# Contacts between a helical minibinder and a phasin domain protein

The target is a bacterial phasin domain-containing protein.

Target sequence: MAKKTTMLTPVIKAYNDWCEQWEKGLGEAEKFQKQMLENTYSAIEKLPTTEAALSLKPMQLNALDESYTQIRKTWQEMRKQSNEWMNAAEVVSPAA

Starting binder: SNEERMILEQAMRNLEFLRNIYEGEIRILEAIREFLRQRFGDGDPRARAIIEVINIVIEILEELIEITEELMEIVDEELRRLQ

The two are predicted to dock like this:
């Protein structure tokens, strides 16, 4: 016996397509940000301001790495919970 | 020198661009958070769990902005010394 949420299927698909687009863009943004930071610090390291700027480099790269680790880990859990919720319950999506 | 000034000006532009990216990401996350609150209310435990994740990410992005702005101050200070 099949149960389905016919009004919600295209909404659930649109939500997951949006999530996938955001994840793809997030990966490209992370790569771009890392490259730009590395280029910026490499240029600055050639100048007399090296000492103060060098103390910031590991802090900034660690914060960037932590942000994307937290984003990816939690985003996948959010997608799982959202999809289970939409499929199992009476759900009305605002993104028609 | 002119070469040093040009390097620092490009670094400033790069850092300004990164700050704009982080600020834009925060605005998107804030919009998603507001949508979840309006749609599902404050009491829905599933929406609340997602909002908690969003809050953590916003906090990290704010720290990234702070570090970026700190480096921008160092670059700006050196640019002033070269004038």

The structures and binding effects described here are inferred by computation, not observed in experiments.

## The second helix and the start of the first

The first design makes the change E52->D in the binder's second helix, where E52 has no steady contact with the target. Set against the starting binder, the variant is predicted to bind equally well. D52 also makes no contact, so shortening this acid probably matters little. The starting binder remains the working design.

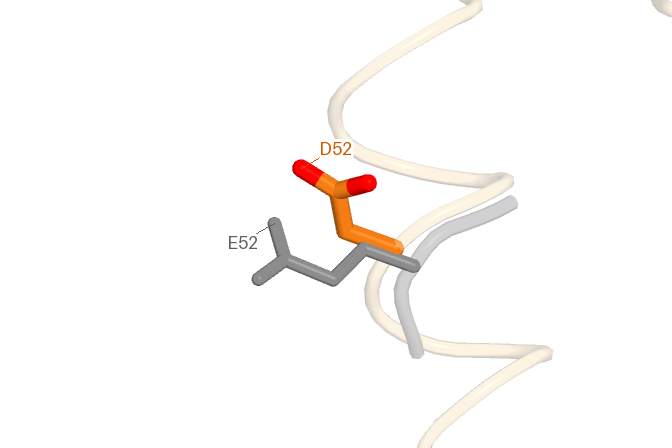
E52->D, with no target residue near enough to draw; close-ups show old side chains in gray, new ones in orange and target residues in blue. Dashes in these pictures mark polar contacts in a single prediction; the description keeps to bonds found in a majority of the models.

In E4->R/N14->W/I50->L, the original E4 rests on the target's L47 and I50 on its M78, while N14 lies against its M36 and hydrogen-bonds to its T40. Affinity is estimated to be lower than the working design's. No reliable binding arrangement emerges. Tryptophan may be too bulky for asparagine's place, but any of the changes could be responsible, and none is kept.

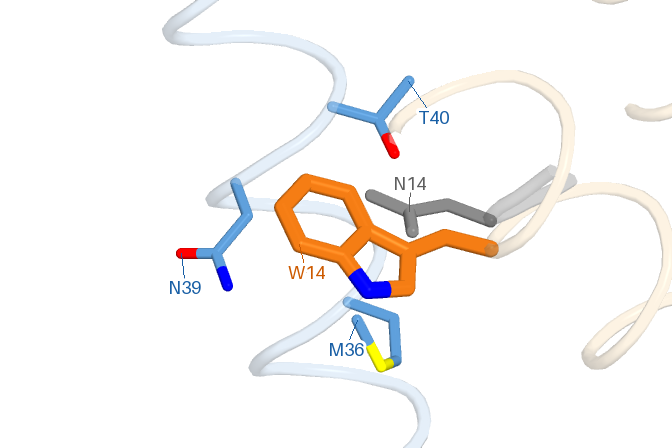
N14->W beside the target's M36, N39 and T40.

I7->S/N14->Q/F35->Y alters N14 again, along with I7, which touches the target's A43 and L47, and F35, which has no steady partner. This binder is predicted to underperform the working design and is dropped. Its placement is also uncertain. Serine gives up hydrophobic surface, and the longer glutamine may misplace the amide that bonds to the target's T40.

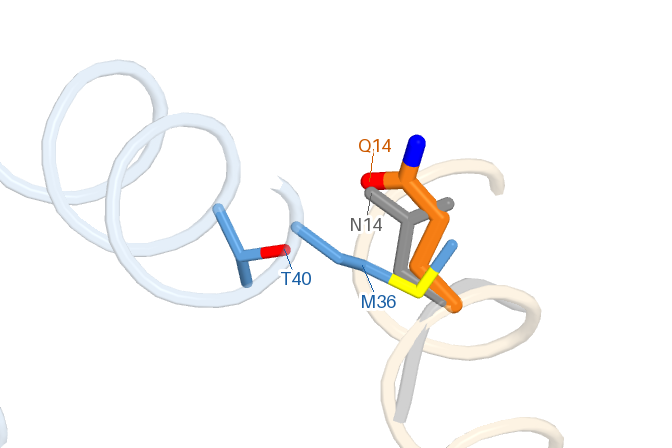
N14->Q, laid onto the earlier pose, with the target's M36 and T40.

## Along the helical faces

Next comes E25->I/A49->K/Q83->N. The binder's E25 grazes the target's Q33 and Y68, while A49 and Q83 make no steady contact. Predicted binding improves, and this becomes the working design. I25 only brushes the target's I71, and K49 and N83 find no partner, though the binder's R46 gains a hydrogen bond to the target's Q81. These sparse contacts leave the gain largely unexplained.

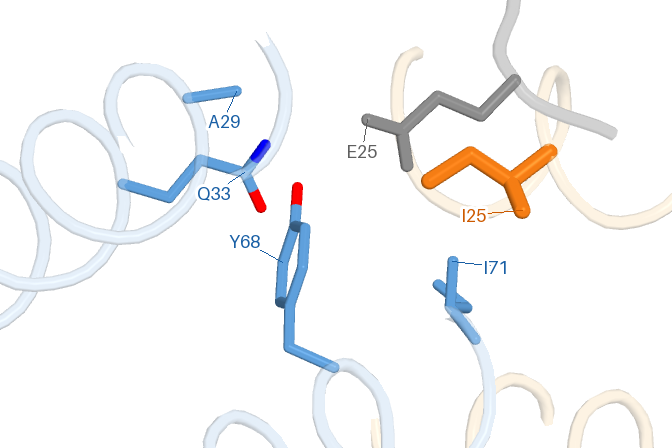
E25->I among the target's A29, Q33, Y68 and I71.

F17->Y/I54->P/E70->G replaces residues that lie against the target's F32 and M36, graze its T74 and rest on its L56, respectively. The variant is modelled as a weaker binder than the working design and is discarded. Y17 keeps only the target's M36, P54 meets its M78, and G70 loses contact. The bond from R46 also disappears. Proline and glycine both tend to destabilize helices, which may compound the lost packing.

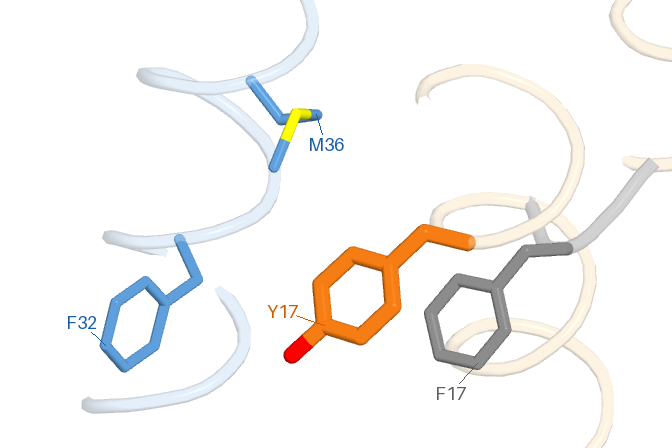
F17->Y beside the target's F32 and M36.

In V57->F/R81->L, the binder's V57 starts against the target's Q70 and I71, and its R81 has no steady partner. Estimated affinity falls below that of the working design, which stays in place. F57 reaches the target's T74 and W75 instead, L81 makes no contact, and R46 again loses its hydrogen bond. The ring may be too large for the space valine fills.

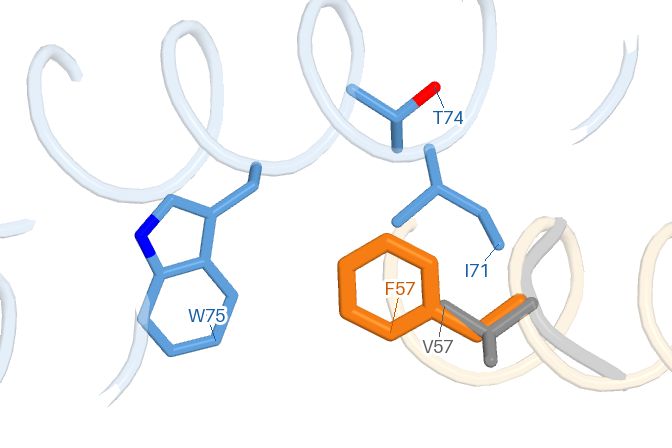
V57->F, with the old binder laid onto the new pose, near the target's I71, T74 and W75.

L64->S/T68->V changes the binder's L64, which nestles against the target's Q60, A63 and L64, and its T68, which hydrogen-bonds to that same Q60. This binder is predicted to underperform the working design by a wide margin and is not kept. No dependable complex is found. Serine removes most of a hydrophobic side chain and valine removes a hydroxyl, so packing and hydrogen bonding probably suffer together.

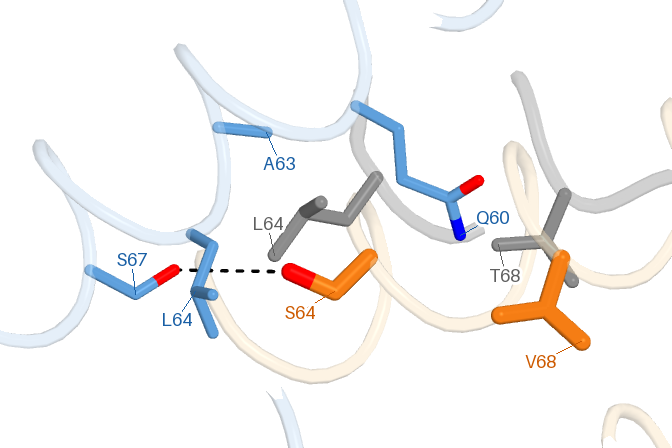
L64->S/T68->V with the target's Q60, A63, L64 and S67.

N14->V/Y22->L/F40->Y involves N14, the partner of the target's M36 and T40, along with Y22, now against the target's L64, and F40, which has no steady contact. Predicted binding worsens, and the changes are dropped. V14 still touches the target's M36 but cannot bond to T40 through its side chain. L22 meets the target's Q33, and Y40 stays unengaged. The binder shifts, gaining contacts at the target's F32 and losing one at I44. The missing amide may have helped hold the helix in register.

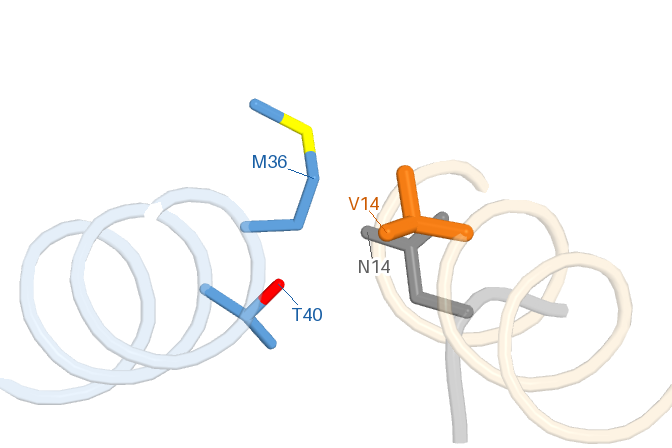
N14->V beside the target's M36 and T40.

## The middle and edges of the interface

I60->G removes a side chain that lies across the target's E66, S67 and Q70. Set against the working design, the variant is a stronger predicted binder and takes its place. G60 only grazes the target's S67. Isoleucine may have been a poor match for these polar neighbors, or may have kept the helices apart. With no other change present, the gain belongs to this one.

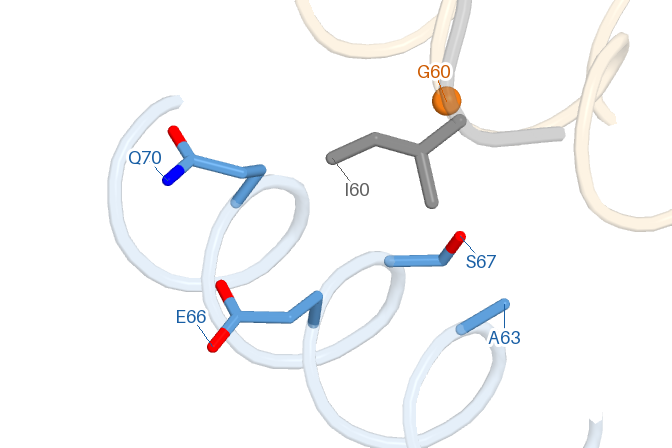
I60->G facing the target's A63, E66, S67 and Q70.

In E4->L/R46->E, the binder's E4 begins against the target's L47 and its R46 against the target's Q81. Affinity is estimated to be far lower than the working design's, so neither change is kept. Both new residues keep the same partners, and contacts alone do not explain the drop. Charge reversal at 46 is a plausible cause, since the target's acidic E77 and E84 flank Q81.

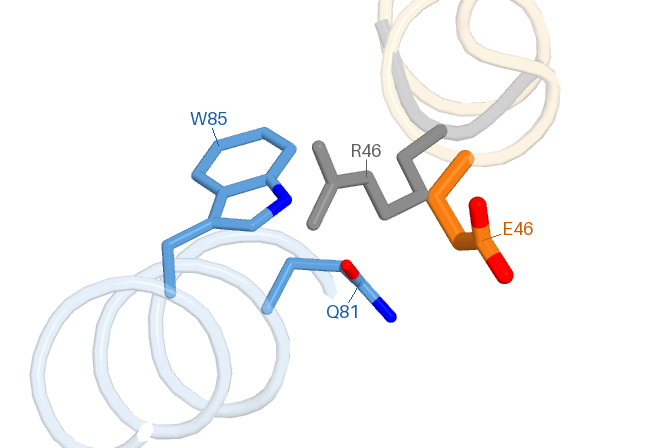
R46->E near the target's Q81 and W85.

Y22->F/T68->N alters the binder residues that touch the target's L64 and hydrogen-bond to its Q60, respectively. This binder is predicted to outbind the working design and replaces it. F22 and N68 preserve both interactions. Phenylalanine may suit the leucine, or the amide may pair well with glutamine, but the unchanged contacts cannot settle which.

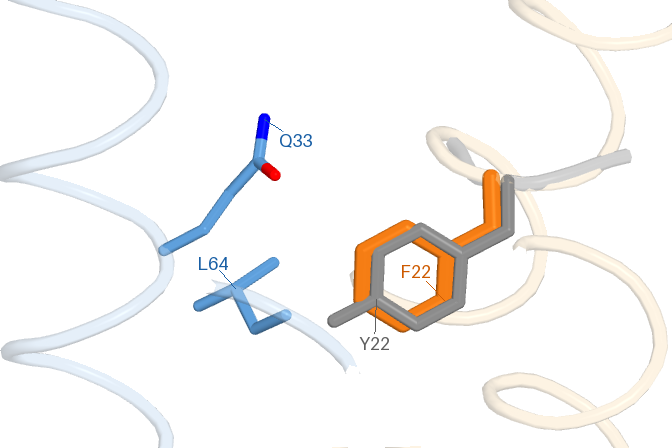
Y22->F with the target's Q33 and L64.

## Around the target's Y68 to E77

F22->Y/I25->Q/V53->L follows. F22 rests on the target's L64, I25 brushes its Y68 and I71, and V53 touches its T74. Predicted binding improves, giving a new working design. The restored Y22 makes only glancing contacts, but Q25 hydrogen-bonds to the target's Y68, and L53 spans its K73, T74 and E77. The binder's K49, introduced earlier, now forms a salt bridge with that E77. Broader packing and paired polar groups probably share the credit.

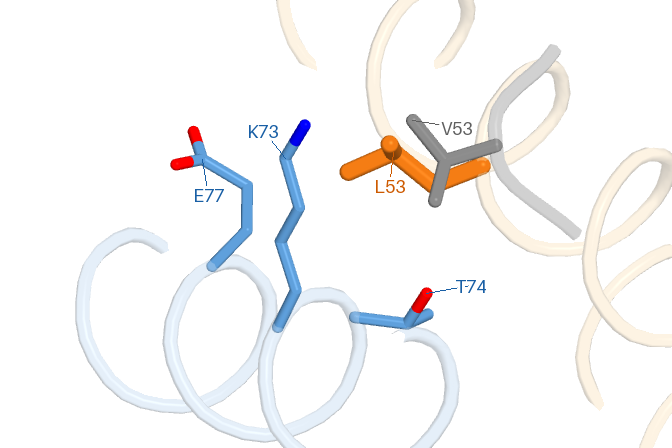
V53->L against the target's K73, T74 and E77.

In L29->Y/E78->M, the binder's L29 has no steady partner, while its E78 touches and hydrogen-bonds to the target's T49. The variant is modelled as a stronger binder than the working design and is carried forward. Y29 lies against the target's I71 and W75 and hydrogen-bonds to the tryptophan, while M78 rests on the target's T50. The binder's I32 also reaches W75, and the G60 backbone bonds to the target's S67. Tyrosine plausibly helps by offering both a broad ring and a hydroxyl, though its effect is not isolated.

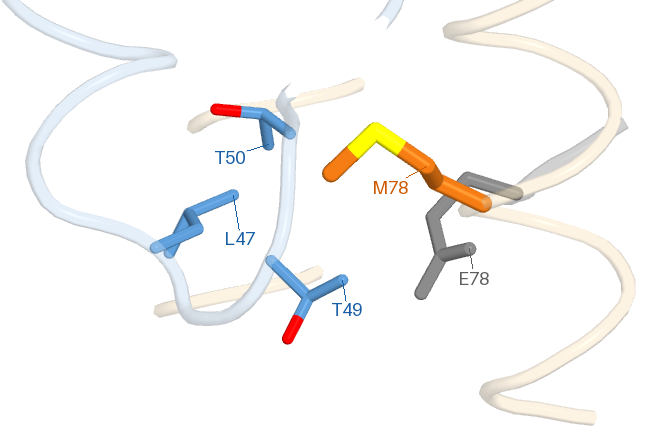
E78->M beside the target's L47, T49 and T50.

L61->I changes a binder residue that only skims the target's S67. Estimated affinity stays close to that of the working design, which is retained. I61 lightly touches the target's S67 and I71, suggesting that either hydrophobic shape serves at this marginal contact.

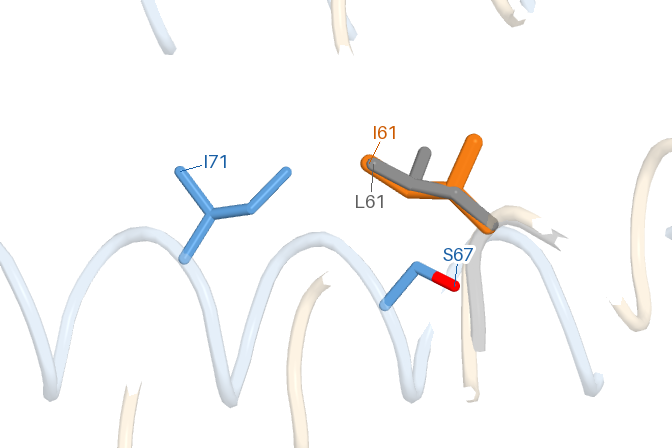
L61->I near the target's S67 and I71.

Y29->L/K49->A/N68->T restores the starting residues at these positions. Y29 engages the target's I71 and W75, K49 pairs with its E77, and N68 now only grazes its Q60. This binder is predicted to fall far behind the working design and is discarded. L29 and A49 make no steady contact, and I32 loses the target's W75. T68 regains a hydrogen bond to Q60, which apparently cannot offset the lost aromatic contact and salt bridge.

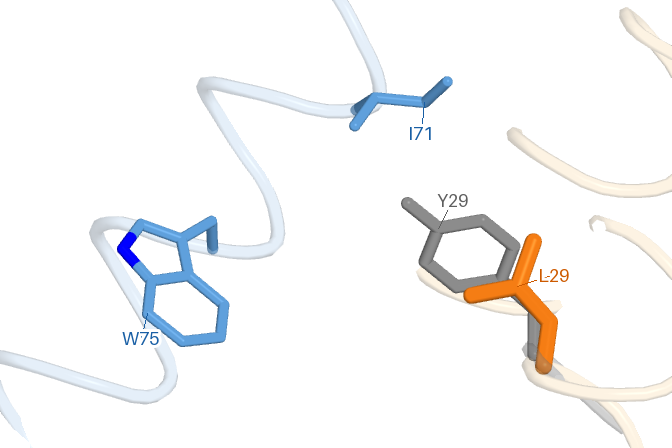
Y29->L with the target's I71 and W75.

## The hydrophobic contacts near the target's T40 and L56

In L15->F/I67->T, the binder's L15 rests on the target's T40, and its I67 on the target's L56, M59 and Q60. Predicted binding worsens, and the working design stands. F15 adds the target's L37 and Y22 bonds to its Q33, but T67 keeps only Q60. Losing contact with leucine and methionine to a smaller, polar side chain may outweigh those additions.

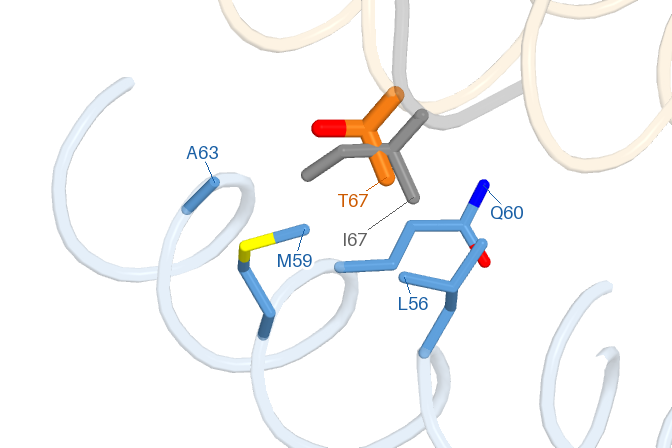
I67->T beside the target's L56, M59, Q60 and A63.

## What the target asks of a binder

The best design is the one reached with L29->Y/E78->M, predicted to bind far better than the starting binder. In all, it carries E25->Q/L29->Y/A49->K/V53->L/I60->G/T68->N/E78->M/Q83->N.

Final binder: SNEERMILEQAMRNLEFLRNIYEGQIRIYEAIREFLRQRFGDGDPRARKIIELINIVIEGLEELIEINEELMEIVDEMLRRLN

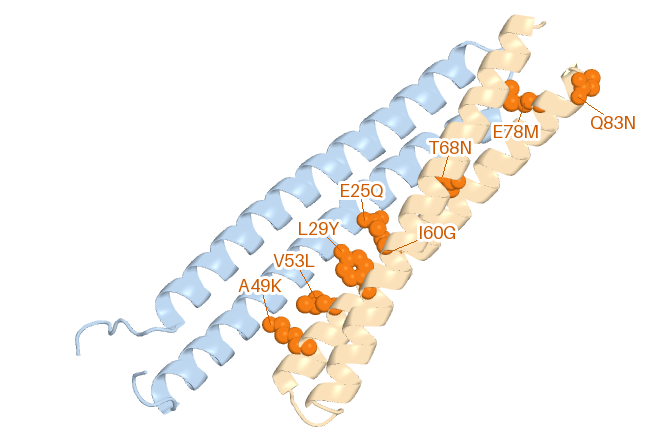
The final complex, with the target pale blue, the binder pale orange and side chains that differ from the start as orange spheres.

The predictions favor a hydrophobic stripe on each binder helix. On the first, I7, L8, A11, L15, F17 and L18 cover the target from F32 to L47. On the second, L53, V57, L64, I67, L71 and I74 follow the target from E77 back to A52, with L71 also reaching its Y41 and I44.

They also favor polar groups with matching partners: binder N14 for the target's T40, Q25 for its Y68, and Y29 for its W75. Positive charges at binder positions 46 and 49 complement the target's E84 and E77. Glycine is preferred to isoleucine at binder position 60, while 52 and 61 tolerate conservative changes.

Most unfavorable changes come in groups, so individual blame is uncertain. With that caution, the predictions argue against replacing the binder's N14, placing an acid at 46 or a bulky ring at 57, putting small polar residues at 7, 64 or 67, and introducing proline within a helix.